# Fitting a minibinder to an archease domain

A tyrosine stands out from a helix in the middle of this site, with a valine one turn along and acidic side chains toward either end. The target is an archease domain-containing protein from unclassified candidate division KSB1, and the binder has 64 residues.

Target: MNEVSTIRPKKFEYLEHTGDIGLKIYGTTLPELFANAAEGFTSIITEVEKIEPKFRNQIVVEANGLEELMIRWLNQINYLFEVEGKLFTKWEVCSLNKNRLSALGEGEDFDAQKHPILHEVKAATYHQLKLEKRKDGWFAQVIFDL

Starting binder: MSKRYRLKQFYKRKIEIYRRRFRNAAFRNSPSFKQERKVYRGFLEALQKIEAEEYYERKRRRAA

Co-folded model of the target and the binder:
Amino acid sequence: MNEVSTIRPKKFEYLEHTGDIGLKIYGTTLPELFANAAEGFTSIITEVEKIEPKFRNQIVVEANGLEELMIRWLNQINYLFEVEGKLFTKWEVCSLNKNRLSALGEGEDFDAQKHPILHEVKAATYHQLKLEKRKDGWFAQVIFDL
Amino acid sequence: MSKRYRLKQFYKRKIEIYRRRFRNAAFRNSPSFKQERKVYRGFLEALQKIEAEEYYERKRRRAA
Repeated sequence: MNEVSTIRPKKFEYLEHTGDIGLKIYGTTLPELFANAAEGFTSIITEVEKIEPKFRNQIVVEANGLEELMIRWLNQINYLFEVEGKLFTKWEVCSLNKNRLSALGEGEDFDAQKHPILHEVKAATYHQLKLEKRKDGWFAQVIFDL
Repeated sequence: MSKRYRLKQFYKRKIEIYRRRFRNAAFRNSPSFKQERKVYRGFLEALQKIEAEEYYERKRRRAA
């Protein structure tokens, strides 16, 4: 008996190769791609399911083109964690074009007794960066410097 | 070794110094923390600009 394929489309998957960590990210739309990238990134740092939606914050990121926008987006989320101690469980992309992203994030302050630190990320990098429109949606690949 | 490479290494070094300091909870509560965030953000932006420029330069060369 063949297993019925009712699996929801995957949002992201991890890449681990020779000590680097990365993500393959999927979305049916660009806003979904960026939201899924943020969730995938946060899952590298901590257990996303342990983050409660206690506040909502607006984030705006600007760049010159979609590839730079993705890198700046993920680096801004990393900045909010490492400098401001904020973790986000969910993102709603409010507007998006090749130069600008506006999103609402739901999350809470980092608490070392609640939120494990799985990895410390130095940066999202341009190494082997991909961001492509495909027949069934959008794809991105990002490698992180730990 | 190019000027761009040396500048990237300088920014990376400054960024790492600040990352170590941010791990210290006492530093996060210090009176200088807001100013130190701004300095750190400046180094991050400078490095990101260089890396973005390098990426698009390589991408254009491959497309030509």

All structures and effects on binding here come from computational prediction, not from the bench.

The binder's third helix runs along the site, from Val83 past that tyrosine, Tyr79, to Glu67, while its first helix reaches Glu82, Glu120 and Lys122. Residues I mention numbered below 60 are the binder's, and the rest are the target's. Each mutant is built on and compared with the working design, the best so far.

## Mutant 1

The binder with Arg19 to Leu is a weaker predicted hit than the working design. In helix 1, Arg19 bridges to the target's Glu82 and hydrogen-bonds to the Lys122 backbone. Leucine touches both residues but can make neither polar bond, which probably explains the loss, even though Arg23 picks up Glu82. Arg19 stays.

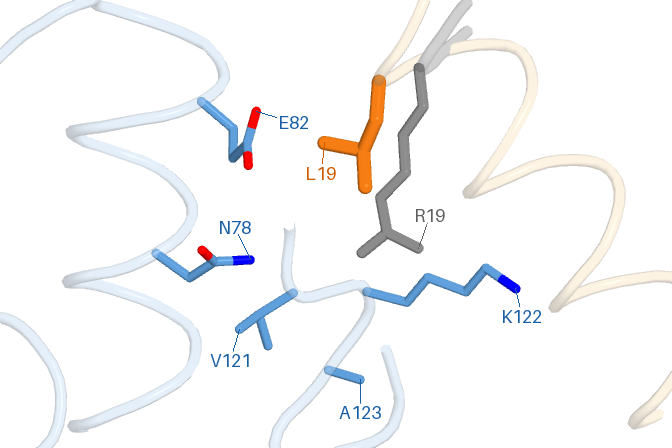
Arg19 to Leu near Glu82 and Lys122, with the old side chain gray, the new one orange and target residues blue. Each close-up shows one of several predicted models, with close polar atoms joined by dashes; the text counts only contacts that most of the models share.

## Mutant 2

As a result of Arg28 to Lys, Arg37 to Glu and Tyr55 to Phe, much predicted affinity is lost. The model cannot place this binder reliably. My suspect is position 37, where a salt bridge to the target's Glu84 would become acid facing acid, but the three effects are inseparable. None is kept.

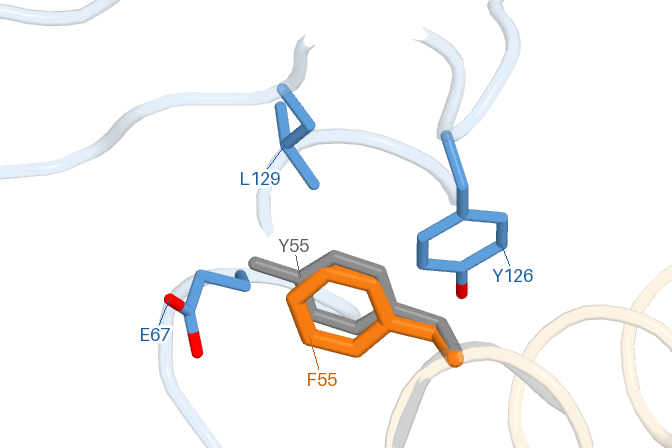
Tyr55 to Phe, overlaid on the earlier design's pose, with Glu67, Tyr126 and Leu129.

## Mutant 3

I'd call Glu16 to Asp, Phe27 to Tyr and Leu44 to Phe together a predicted winner for binding. Position 16 only grazes the target's Lys122 either way, and 27 has no lasting contact. In helix 3, Leu44 lay against Tyr79, whereas Phe44 rests on Asn75. The larger ring may fill that space better, though nothing isolates it. All three enter the working design.

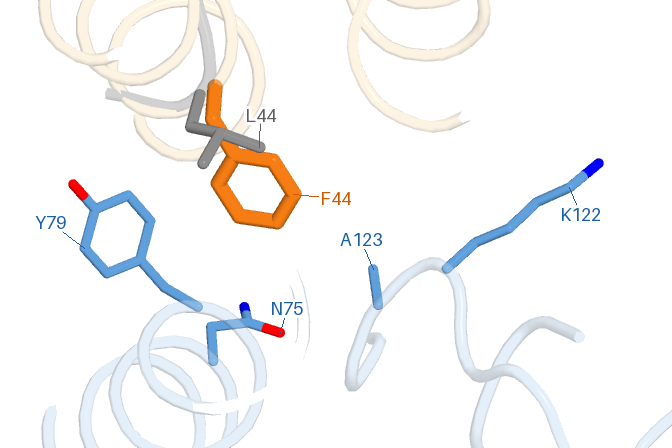
Leu44 to Phe beside Asn75, Tyr79 and Ala123.

## Mutant 4

Phe22 to His, Arg28 to Gln and Tyr40 to Gln: a much worse binder by prediction. No dependable pose emerges. All three original residues meet the target's Val83, the rings by packing and Arg28 through its backbone. Polar replacements for both rings plausibly strip the cover from this hydrophobic spot. The set is dropped.

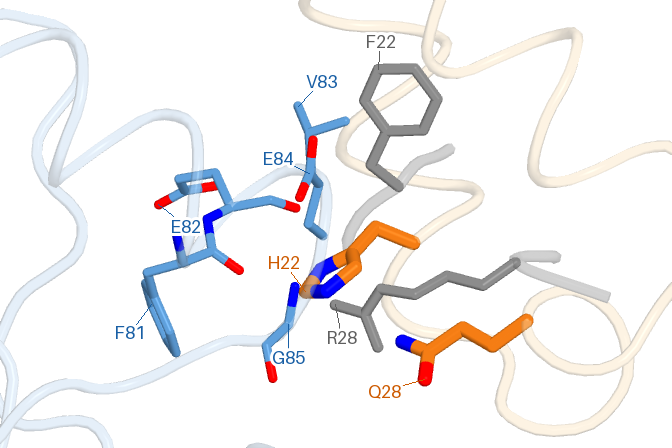
Phe22 to His and Arg28 to Gln around Glu82, Val83 and Glu84.

## Mutant 5

The binder with Arg23 to Gln, Tyr55 to Asn and Tyr56 to Phe is a far weaker predicted hit. Its position on the target is uncertain, so I reason from the old contacts. It gives up the charge paired with Glu120, the ring lying on Tyr126 and Leu129, and the hydroxyl available to the Asn64 backbone. Any of these could matter, and all three revert.

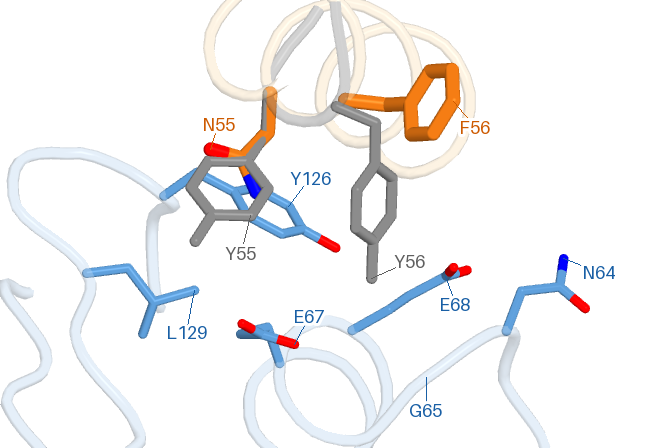
Tyr55 to Asn and Tyr56 to Phe, overlaid on the earlier pose, near Asn64, Glu67, Tyr126 and Leu129.

## Mutant 6

As a result of Tyr40 to Phe, predicted affinity is gained. Either ring packs from helix 3 against the target's Tyr79 and Val83. The hydroxyl bonded to Glu82 in the starting design, but no longer does in the working design. I infer that an unpartnered polar group is a burden on this greasy patch. Phe40 carries forward.

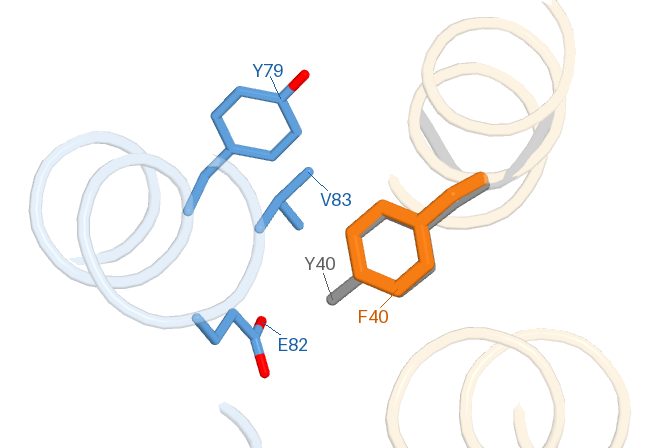
Tyr40 to Phe against Tyr79, Glu82 and Val83.

## Mutant 7

I'd call Asp16 to Glu, Phe22 to Leu and Phe40 to Tyr a predicted loser for binding. Glu16 has no persistent contact and Leu22 still reaches the target's Val83, but Tyr40 holds only Tyr79. Undoing the previous gain could be explanation enough, so Leu22 is hard to judge. The working design stands.

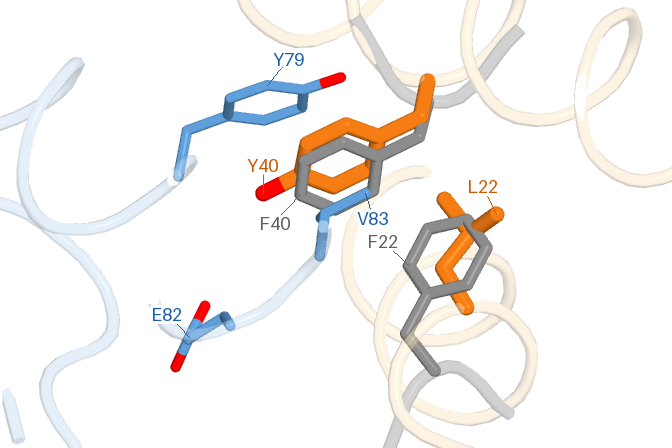
Phe40 to Tyr and Phe22 to Leu near Tyr79, Glu82 and Val83.

## Mutant 8

Arg19 to Phe, Phe44 to Leu and Glu45 to Ala: a far worse binder in the model. The prediction settles on no clear arrangement. The mutations remove the charges paired with the target's Glu82 and Arg72, plus the ring on Asn75. Losing Arg19 already hurt once and likely contributes again. Nothing is retained.

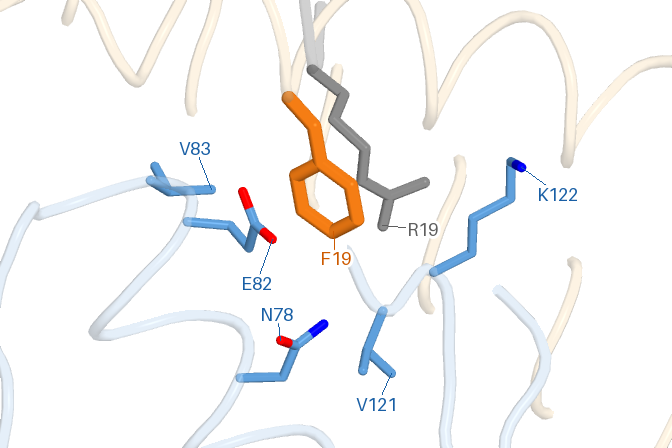
Arg19 to Phe beside Glu82, Val121 and Lys122.

## Mutant 9

The binder with Arg28 to Leu, Gln48 to Glu and Tyr56 to Ser is a much weaker predicted hit. Its docking is too uncertain to read. The originals hydrogen-bond to the target's Val83 backbone, Asn75 and Asn64 backbone, respectively. Leucine cannot donate a hydrogen bond, charged glutamate only accepts, and serine is short, so all three links may fail. These are discarded.

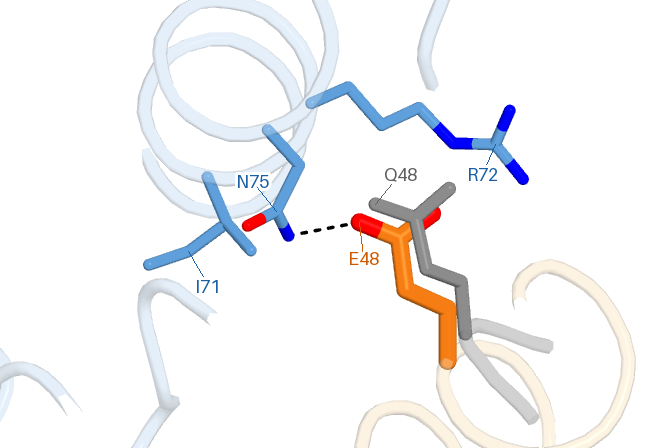
Gln48 to Glu near Ile71, Arg72 and Asn75.

## Mutant 10

As a result of Asn29 to Ala, Lys49 to Glu and Tyr55 to Phe, the model shows a gain in affinity. Position 29 stays clear of the target. Lys49 had no regular partner, but Glu49 joins Glu45 in bridging to the target's Arg72. Phe55 preserves the packing on Glu67, Tyr126 and Leu129. The new charge pair is my preferred explanation, though it is never tested alone. All three are adopted.

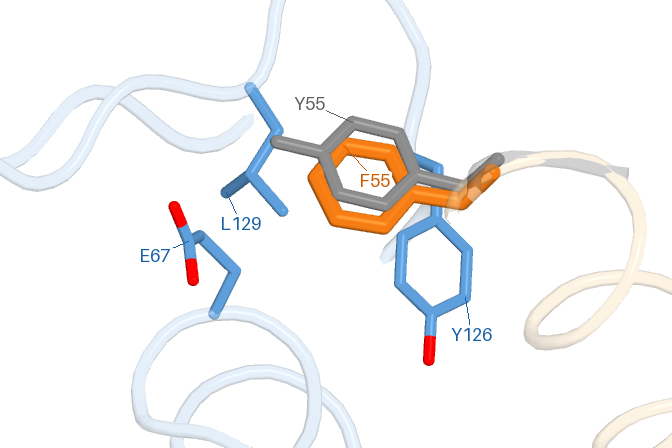
Tyr55 to Phe against Glu67, Tyr126 and Leu129.

## Mutant 11

I'd call Arg41 to Lys, Phe43 to Leu and Tyr56 to Arg about neutral for predicted binding. Lys41 still lies along the target's Tyr79 but loses the hydrogen bond to Gln76, and position 43 is outside the interface. Arg56 trades the tyrosine's contacts with Asn64 and Glu68 for a salt bridge to Glu68. The working design is unchanged.

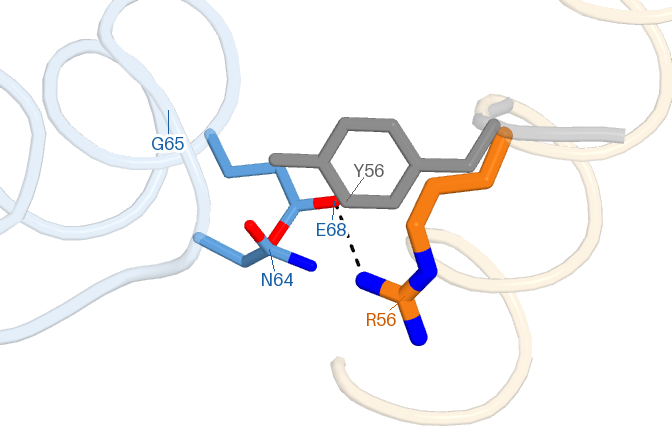
Tyr56 to Arg beside Asn64, Gly65 and Glu68.

## Mutant 12

Tyr56 to Arg alone: essentially no change in predicted binding. Near the end of helix 3, the arginine packs against the target's Glu68 and pairs with its charge. That seems a fair exchange for the tyrosine's packing and hydrogen bonds, and suggests the other two mutations in mutant 11 had little net effect. Tyr56 remains.

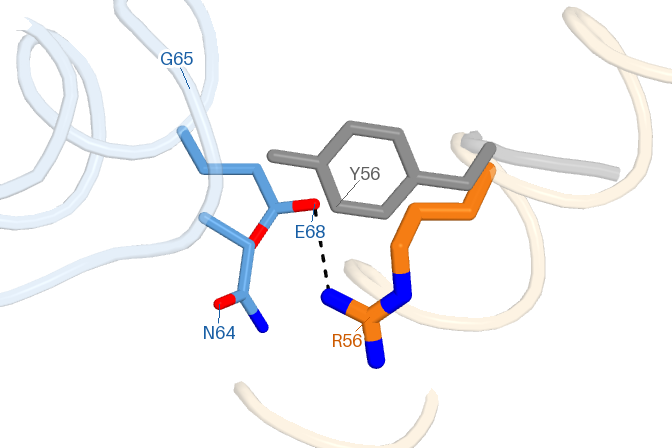
Tyr56 to Arg as a single mutation, with Asn64, Gly65 and Glu68.

## Mutant 13

The binder with Arg23 to Lys, Glu51 to Phe and Phe55 to Arg is a weaker predicted hit. Lys23 keeps the bridge to the target's Glu120. Phe51 leaves Tyr126 for Ala123, Thr125 and Asp145, while Arg55 pairs with Glu67 but releases Leu129. The whole binder shifts, and Arg19 and Arg28 lose their bonds to the target backbone. The new contacts apparently don't repay that, and the set is left behind.

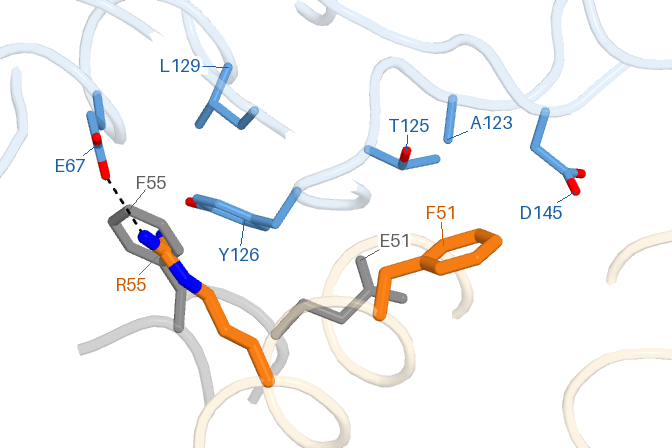
Phe55 to Arg and Glu51 to Phe among Glu67, Ala123, Tyr126, Leu129 and Asp145.

## Mutant 14

As a result of Phe22 to Tyr, Arg41 to Glu and Ala52 to Leu, predicted affinity falls sharply. There is no trustworthy complex to inspect. Possible costs are a hydroxyl beside the target's Val83, an acid replacing the arginine that bonds to Gln76, and crowding where the small Ala52 meets Glu68. None goes forward.

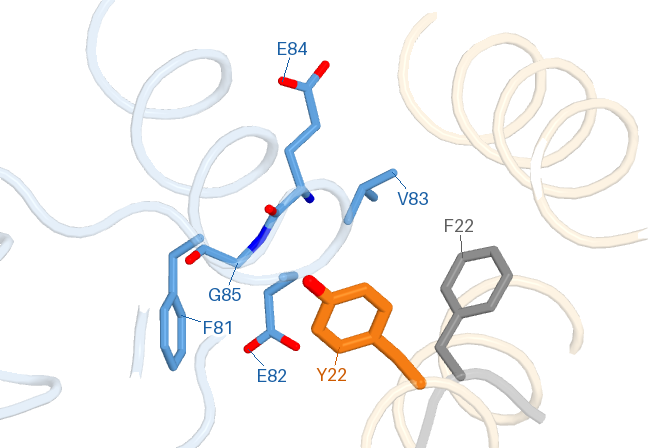
Phe22 to Tyr near Glu82, Val83 and Glu84.

## Mutant 15

I'd call Phe40 to Tyr, Arg41 to Lys and Tyr56 to Arg a heavy loser for predicted binding. Tyr40 packs as before, Lys41 lacks the bond to the target's Gln76, and Arg56 pairs with Glu68 but now sits near the like-charged Arg72. Since the last two mutations were tolerated in mutant 11, I suspect the restored hydroxyl, perhaps compounded by repulsion. The contacts don't fully explain so large a drop. All three revert.

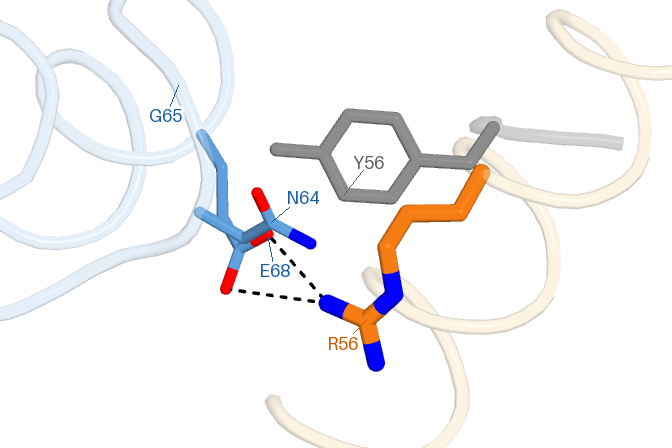
Tyr56 to Arg with Asn64, Gly65 and Glu68.

## Mutant 16

Arg19 to Lys, Gln48 to Phe and Tyr56 to Phe: a far worse binder, as computed. The binding geometry is unresolved. Lysine keeps the charge but may not span the target's Glu82 and Lys122 backbone as arginine does, and the phenylalanines cannot hydrogen-bond to Asn75 or Asn64. Blame can't be divided, and none is kept.

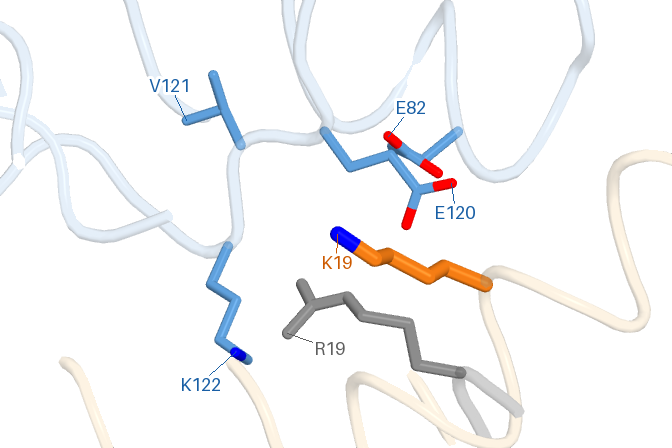
Arg19 to Lys near Glu82, Glu120 and Lys122.

## Mutant 17

The binder with Glu45 to Arg is a weaker predicted hit. Glu45 in helix 3 bridges to the target's Arg72, whereas Arg45 finds no stable partner. The lost charge pair is the likely cause, even with Glu49 available. Glu45 stays.

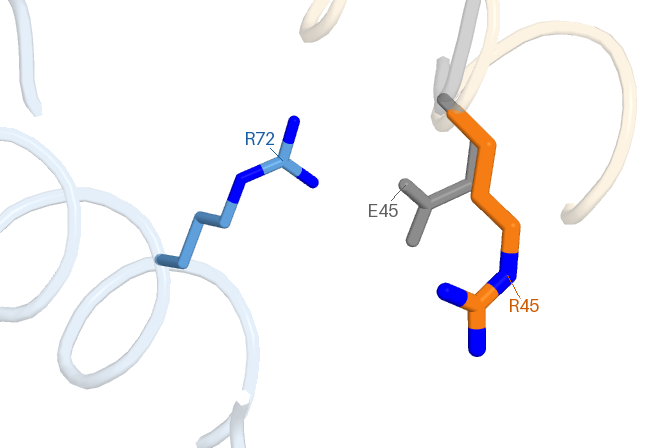
Glu45 to Arg beside Arg72.

## What the target wants

The best design is mutant 10, predicted to bind far better than the start, with a confidently modelled interface. It carries Glu16 to Asp, Phe27 to Tyr, Asn29 to Ala, Tyr40 to Phe, Leu44 to Phe, Lys49 to Glu and Tyr55 to Phe.

Final binder: MSKRYRLKQFYKRKIDIYRRRFRNAAYRASPSFKQERKVFRGFFEALQEIEAEEFYERKRRRAA

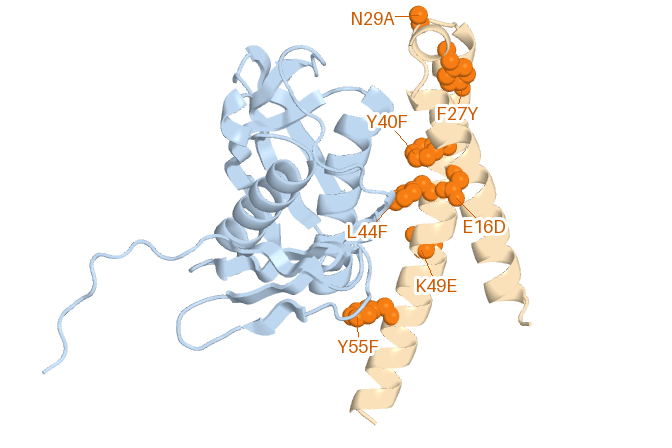
The final complex, with the target pale blue, the binder pale orange and side chains that differ from the start as orange spheres.

The predictions favor nonpolar cover for the target's Tyr79 and Val83, most clearly from Phe40, with Phe22 and Phe33 also on the valine. They favor polar anchors around it: Arg19 for Glu82 and the Lys122 backbone, and an acid at 45, probably also at 49, for Arg72.

With less certainty, since the evidence comes from combined mutations, they favor rings at 44, against Asn75 and Ala123, and at 55, against Tyr126 and Leu129. The same goes for keeping basic residues at 23 and 41, Arg28, Gln48 and a small residue at 52. Position 56 accepts tyrosine or arginine beside Glu68.

The clearest things they disfavor are a hydroxyl on the ring at 40, a hydrophobic replacement for Arg19, and a positive charge at 45 facing Arg72.